# Design review of a minibinder against a bacterial PLD-like domain-containing protein

The target was a PLD-like domain-containing protein from bacteria.

Target sequence: MEPEVILAQLRALFERAPDFNEYTPTSRDHMTWLGQGHALISRWNRLEASSFQIASDFLPMDSIRDQNVAKIFGVIQRAISDLELTVPNATKTVFGAGEVYDVFRALNRVVASAEMSIFIIDPYLDDSVFNHYLNSRKPGVRVRLLLTKNADQLKPAAEKYIAQYGDFIEIKKTKAVHDRVIFIDGYVCWVLGQSLKDAAKAKPTYLAPLSPDVIPAKLEEYEKIWGDANVI

Starting binder sequence: MKKKTFPVDIKEGDTLNAYADINGVFYALLGDILLAAFIDDDGMLNAYQDPDTDDDFAKAILEEGGLKYVKTFKASQVILVEKVR

Predicted complex (target, then binder):
């Protein structure tokens, strides 16, 4: 798992931590959160993951619970701090309502990171993608756009963009699209909380990297959908 | 699902050396057996062995985990606990 992916997921984990004053040994919410934390720490540092797990295993002992909670959060914070030194351009992954410029910058960094290809899946993608994001792309990077709606609006804009910039952009439509994701170079995947046209305007949103363990299966799914989709 | 396991047999006269890592989390050695541990408010060493930890990982913890010696416990000062799920 890439360091920036681990960092983003650890930050999100920290923000959604359950209240350990309400901990019980059978609490599903606490067990799920701790399992997610252990999995993330294991991808950062296997030896620290052992420390994390031991502190978690002793949480049922009420008299030392506060100490073990402190150890658990200490491991998470050390991982975040260490990864921040390793990832000099760490990407903000959670955006509040009205943080439209911050989302815009983050999406442009994602697009600019591509060396070979960009594959965007977004059911409600419109022509704003050309005006706001695709110009950040390196020359020669191939683009595929997969959407459900707005295809008629998008096709003329794509044709004008290609005529001016000489790029190769493929657009298909399908009713089978359910996610909002961006594949970069076929092995990095970003998940969006909102369509690109709406990001962070009225609601909080996120832009988070997908774990490398699941990317091949996710890409295979969308490549099949792409193959069956209609050219516009 | 993991089954409850407790393969460690502690006999009168046995001693366990306890070590702490940089997070303040404890490990203990009974001979060659590495145990996860904690020292409770009564000063008792609470210990268990995770059956999923193989010998190679245990060796890595001992050699690379930054462990510092804390204390030696007599068998009478040790509580063998079951891993709670």

All structures and outcomes described here are a model's predictions, unverified by experiment.

## Strands 1, 3 and 7

The first mutant carried K2L and was predicted to bind far worse than the starting design. Binder Lys2, on strand 1, had made no steady contact with the target, yet with leucine there the model could not place the binder reliably. The contacts did not explain the loss, and the edit was set aside.

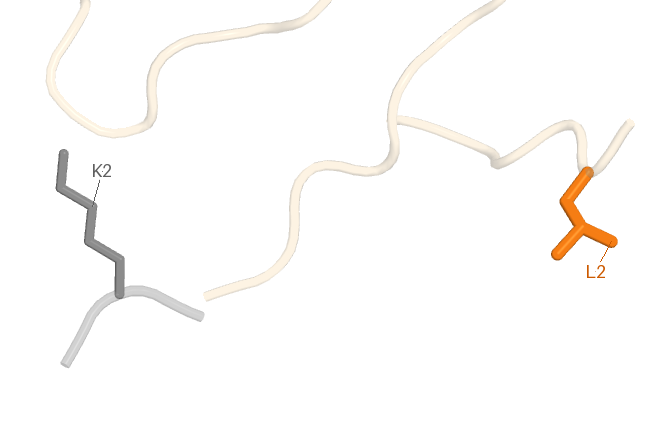
The K2L edit, with the old side chain gray and the new one orange; target residues, blue in close-ups, are too distant to appear here. The close-ups each come from a single predicted structure, whose polar contacts are dashed; only those that persist from model to model count as bonds in the text.

The binder with K83Q was expected to hold the target far less tightly than the best design so far, still the starting sequence. Binder Lys83, on strand 7, had rested against target Asp57, and the mutant had no dependable binding mode. Glutamine is polar but neutral, so losing a positive charge beside that carboxylate was a likely cause. Lys83 stayed.

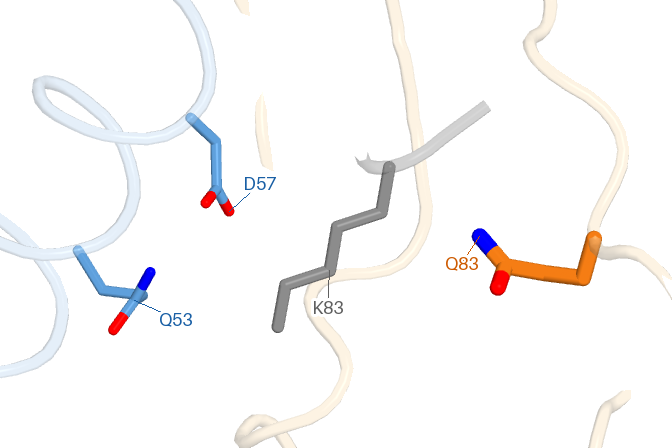
The K83Q edit beside target Gln53 and Asp57.

When F26Y and V81Y were introduced together, the computed verdict was a large improvement in binding. On strand 3, binder Phe26 had only grazed target Ile54, and Tyr26 did no more than graze Ile54 and Lys71. On strand 7, binder Val81 had just reached target Phe58, whereas Tyr81 lay against Met61. Binder Met1 also gained a contact with target Asp57. An aromatic ring suits methionine's flexible, polarizable side chain, though this mutant alone could not divide the credit. Both edits were carried forward.

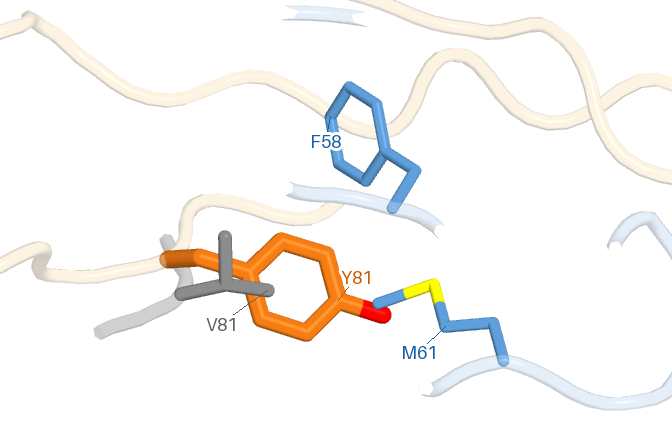
The V81Y edit with target Phe58 and Met61.

## Helix 1, the loop after strand 2, and the sheet

The model suggested that I22W with F57D severely hindered recognition of the target. In the best design so far, binder Ile22 had brushed target Glu48 and Arg78 from its loop, while binder Phe57 on helix 1 had covered target Arg46, Leu47 and Ser50. The mutant gave no convincing complex and was dropped. Replacing a packed ring with a charge may have been costly, as may crowding the loop with tryptophan, but neither edit was tested alone.

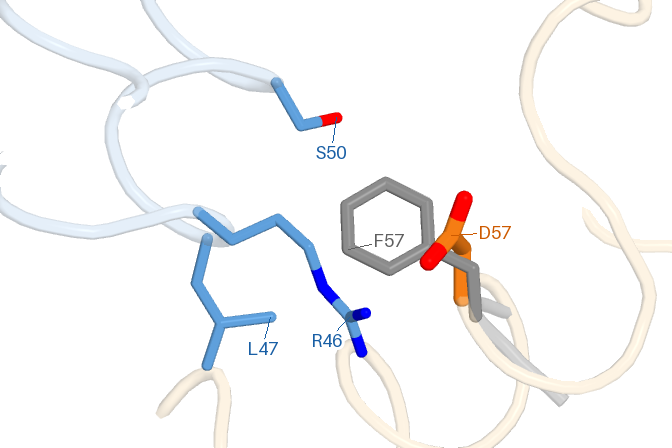
The F57D edit facing target Arg46, Leu47 and Ser50.

Upon Y81R, the complex was predicted to form less readily. Binder Arg81 still lay against target Met61, as the tyrosine had, but binder Met1 lost its contact with target Asp57. Reaching Met61 was apparently not enough: a ring probably suited this nonpolar spot better than a flexible, charged chain. Tyr81 was retained.

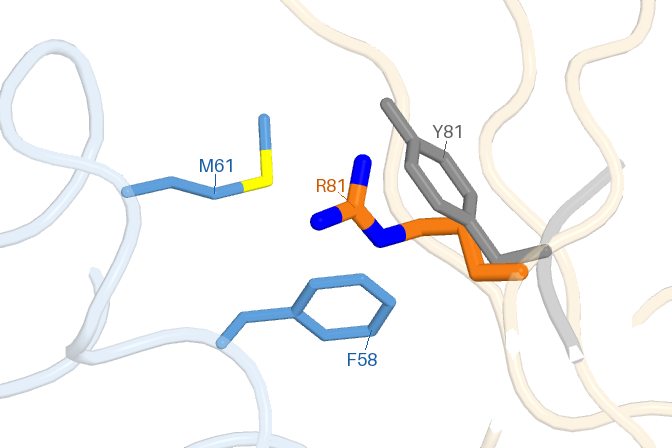
The Y81R edit with target Phe58 and Met61.

For A36W, the predicted consequence was far weaker binding. Binder Ala36, on strand 4, had sat directly against target Ile54, and with tryptophan the binder found no reliable fit. A gap filled by a methyl group probably had no room for an indole, and the alanine remained.

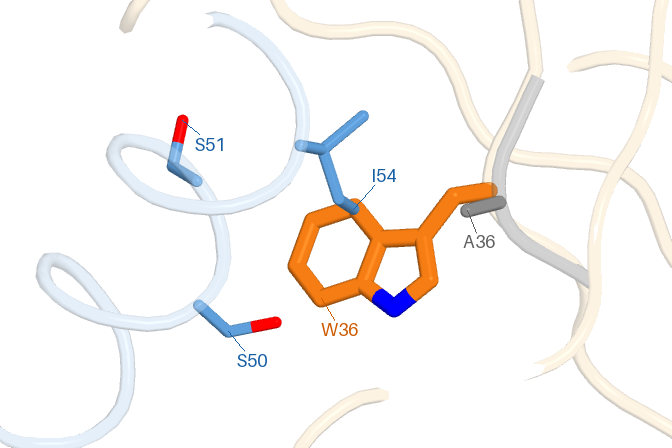
The A36W edit near target Ser50, Ser51 and Ile54.

The D21S mutant was expected to bind much less avidly than the best design so far. Binder Asp21, on strand 2, had formed a hydrogen bond with target Ser51; with serine, the binder's placement became uncertain. Serine can also form hydrogen bonds, but it may have lacked the reach or the strong acceptor character of a carboxylate. The edit was not kept.

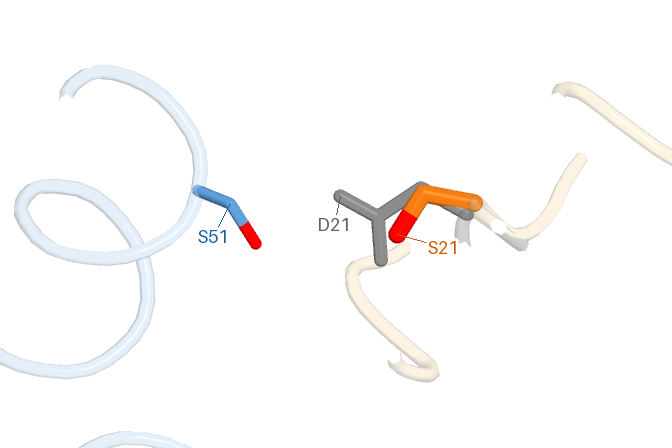
The D21S edit opposite target Ser51.

With N23M introduced, the modelled verdict was severe impairment. From the loop after strand 2, binder Asn23 had made hydrogen bonds to target Glu48, Ser51 and Arg78 while touching Val75. No credible arrangement emerged for the mutant. An amide both donates and accepts hydrogen bonds, so methionine probably left this polar cluster without a suitable partner. Asn23 stayed.

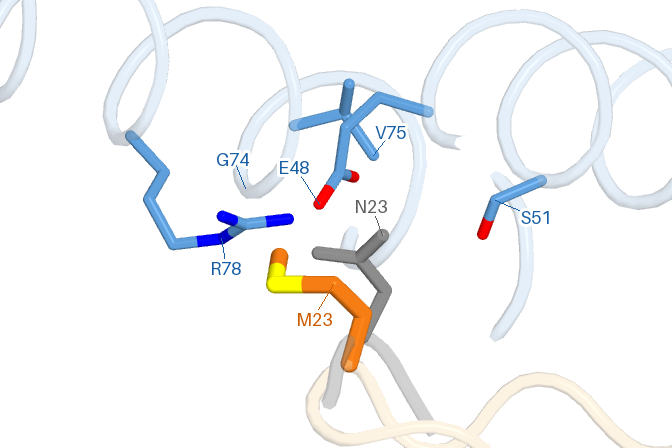
The N23M edit among target Glu48, Ser51, Val75 and Arg78.

## Strand 1, helix 1 and strand 2

The model suggested that K2L, now made in the design carrying Tyr26 and Tyr81, enhanced recognition of the target. Binder Lys2 had still lacked a steady partner, whereas Leu2 settled against target Phe58, a natural hydrophobic pairing. The same edit had fared very badly in the starting sequence, so its value seemed to depend on its surroundings. Perhaps the tyrosine edits had positioned strand 1 for it, as the Met1 contact that accompanied them hinted. Leu2 was carried forward.

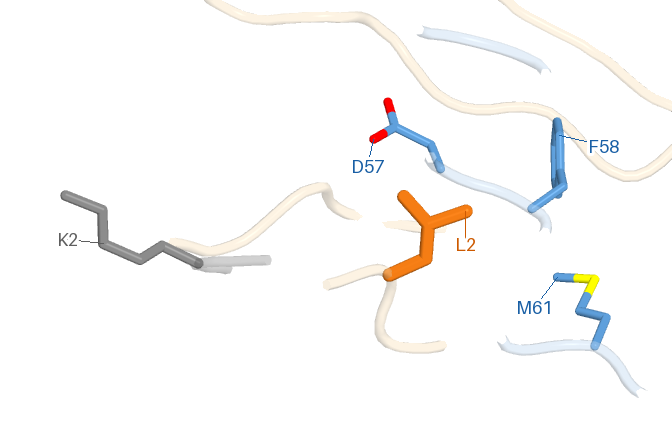
The K2L edit with target Asp57, Phe58 and Met61.

After A60E, the modelled complex formed about as readily as before. Binder Ala60, on helix 1, had only skimmed target Leu47; Glu60 made fuller contact with it, as did binder Ile61. The added packing brought no evident benefit, and the best design so far was unchanged.

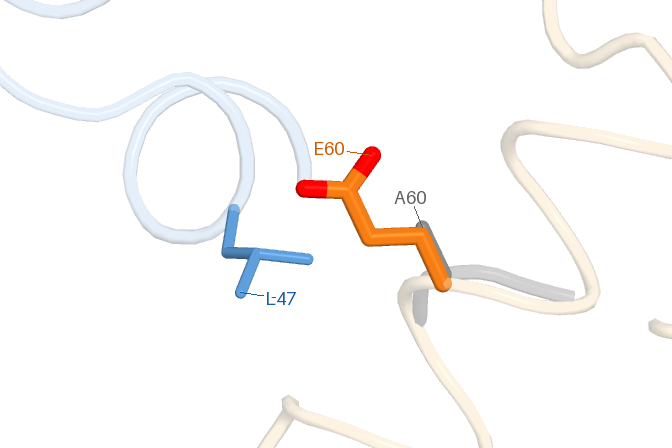
The A60E edit next to target Leu47.

The next edit was D21A, and predicted binding worsened sharply. Alanine could not supply the hydrogen bond from binder Asp21 to target Ser51, and the model reached no trustworthy complex. Together with the serine result, this pointed to a need for aspartate's length or charge, and Asp21 was kept.

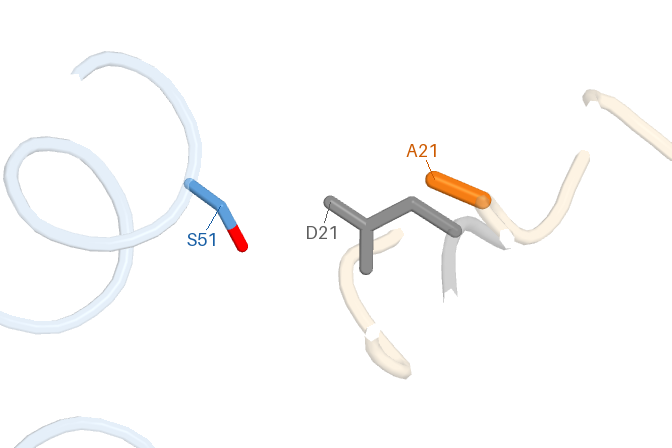
The D21A edit opposite target Ser51.

## Strand 4

The binder with F38H was expected to engage the target far more weakly than the best design so far. Binder Phe38 had nestled among target Phe58, Ile64, Gln67 and Asn68, while the mutant could not be positioned with confidence. Histidine kept much of the bulk but added polar nitrogens, which may have been costly to bury beside hydrophobic residues. The edit was dropped.

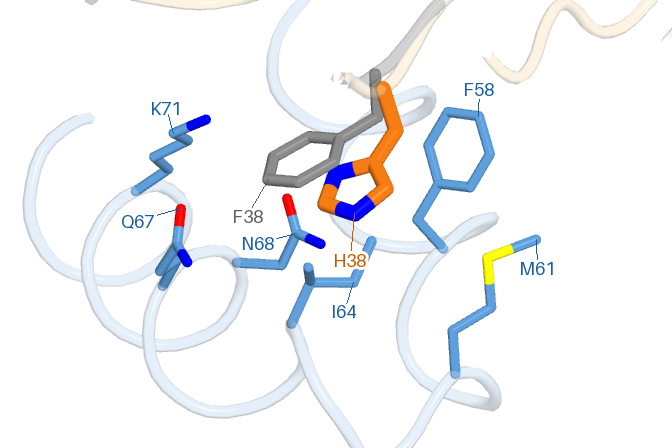
The F38H edit among target Phe58, Met61, Ile64, Gln67, Asn68 and Lys71.

When F38A was introduced, the computed verdict for binding was improvement. Of the ring's former partners, binder Ala38 kept only target Phe58. Elsewhere, binder Asp41 gained a contact with target Ser63, binder Asn46 met target Met61, and binder Asp50 no longer sat close to the like charge of target Asp57. Removing the ring may have let the sheet settle more favorably, an adjustment that neither phenylalanine nor histidine would have allowed. Ala38 was carried forward.

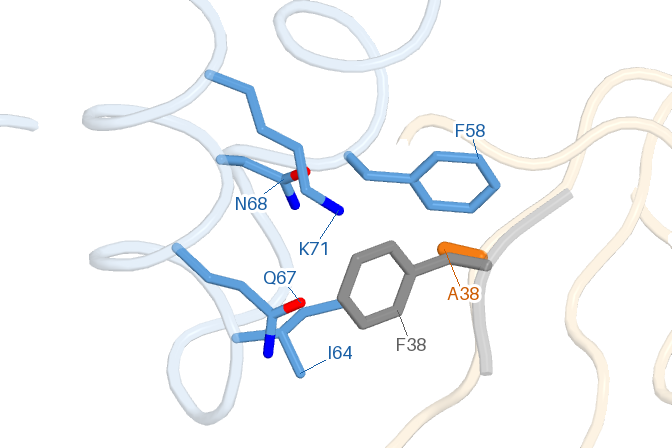
The F38A edit among target Phe58, Ile64, Gln67, Asn68 and Lys71.

## Helix 1 and strands 3 and 5

The model suggested that A60V had little effect on recognition. Binder Val60 pressed against target Leu47, which alanine had hardly reached. As with glutamate at this position, closer contact gave no clear advantage, so Ala60 stayed.

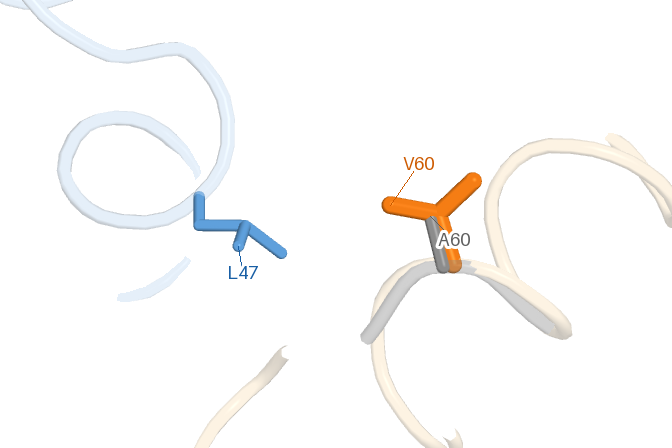
The A60V edit next to target Leu47.

Upon E64L, the complex was predicted to form about as readily. Binder Glu64, on helix 1, had made only glancing contact with target Leu47, and leucine did the same. The position was probably too peripheral for charge or hydrophobicity to matter, and the edit was not adopted.

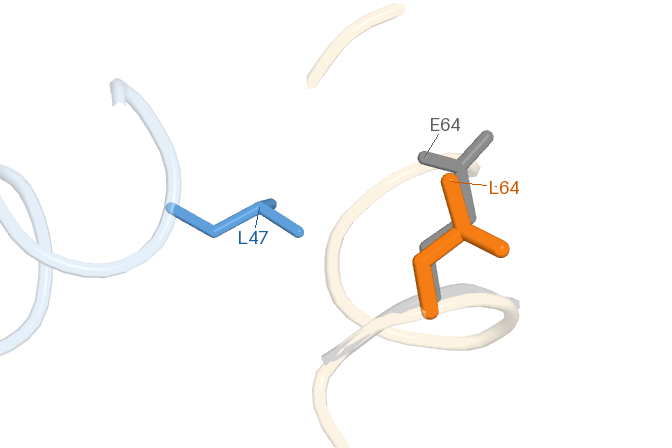
The E64L edit near target Leu47.

With the reversion Y26F, predicted binding held. Either ring at binder position 26 merely brushed target Ile54 and Lys71. The hydroxyl therefore seemed dispensable in this background, suggesting that V81Y had supplied most of the earlier joint gain. The best design so far kept Tyr26.

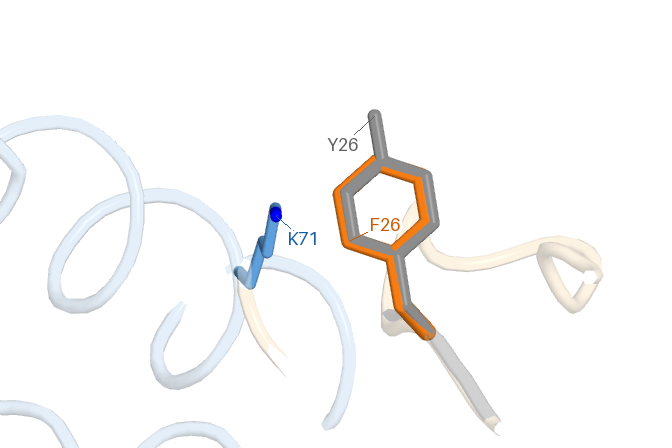
The Y26F edit beside target Lys71.

The N46V mutant was expected to bind about as avidly as the best design so far. On strand 5, binder Asn46 and its valine replacement both lay against target Phe58 and Met61. Similar size apparently mattered more than polarity here, and Asn46 remained.

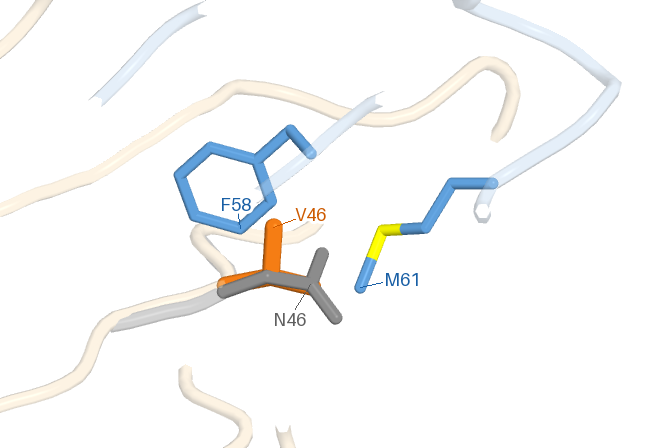
The N46V edit with target Phe58 and Met61.

## The interface as a whole

The best design overall carried K2L, F26Y, F38A and V81Y. It was predicted to bind far better than the start, with a confidently modelled interface.

Final binder sequence: MLKKTFPVDIKEGDTLNAYADINGVYYALLGDILLAAAIDDDGMLNAYQDPDTDDDFAKAILEEGGLKYVKTFKASQVILYEKVR

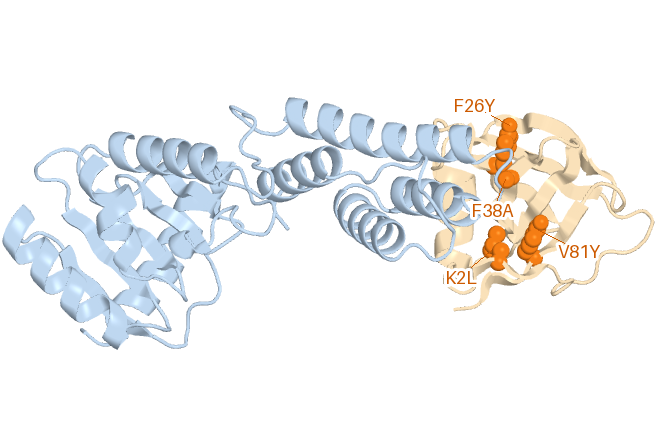
The whole final complex, with the target pale blue, the binder pale orange and the side chains that differ from the start shown as orange spheres.

The predictions favored a binder that matched the target's polar residues closely: aspartate at binder position 21 for target Ser51, asparagine at 23 for target Glu48, Ser51 and Arg78, and lysine at 83, which formed a salt bridge with target Asp57 in the final design. Further hydrogen bonds, never probed by an edit, joined the binder's Gly24 backbone, Tyr27 and Tyr48 to target Lys71, Ser50 and Asp57, respectively.

Across the target's hydrophobic Ile54, Phe58 and Met61, the predictions favored small side chains at binder positions 36 and 38, an aromatic ring at 81 and, once the tyrosines were present, leucine at 2. Binder Phe57 also looked worth keeping against target Leu47, although it was only changed as part of a pair. Binder positions 26, 46, 60 and 64 tolerated the alternatives tried without clear gain. The changes to avoid, on these predictions, were shortening Asp21, making position 23 nonpolar, neutralizing Lys83, and placing bulk at 36, a polar ring at 38 or arginine at 81.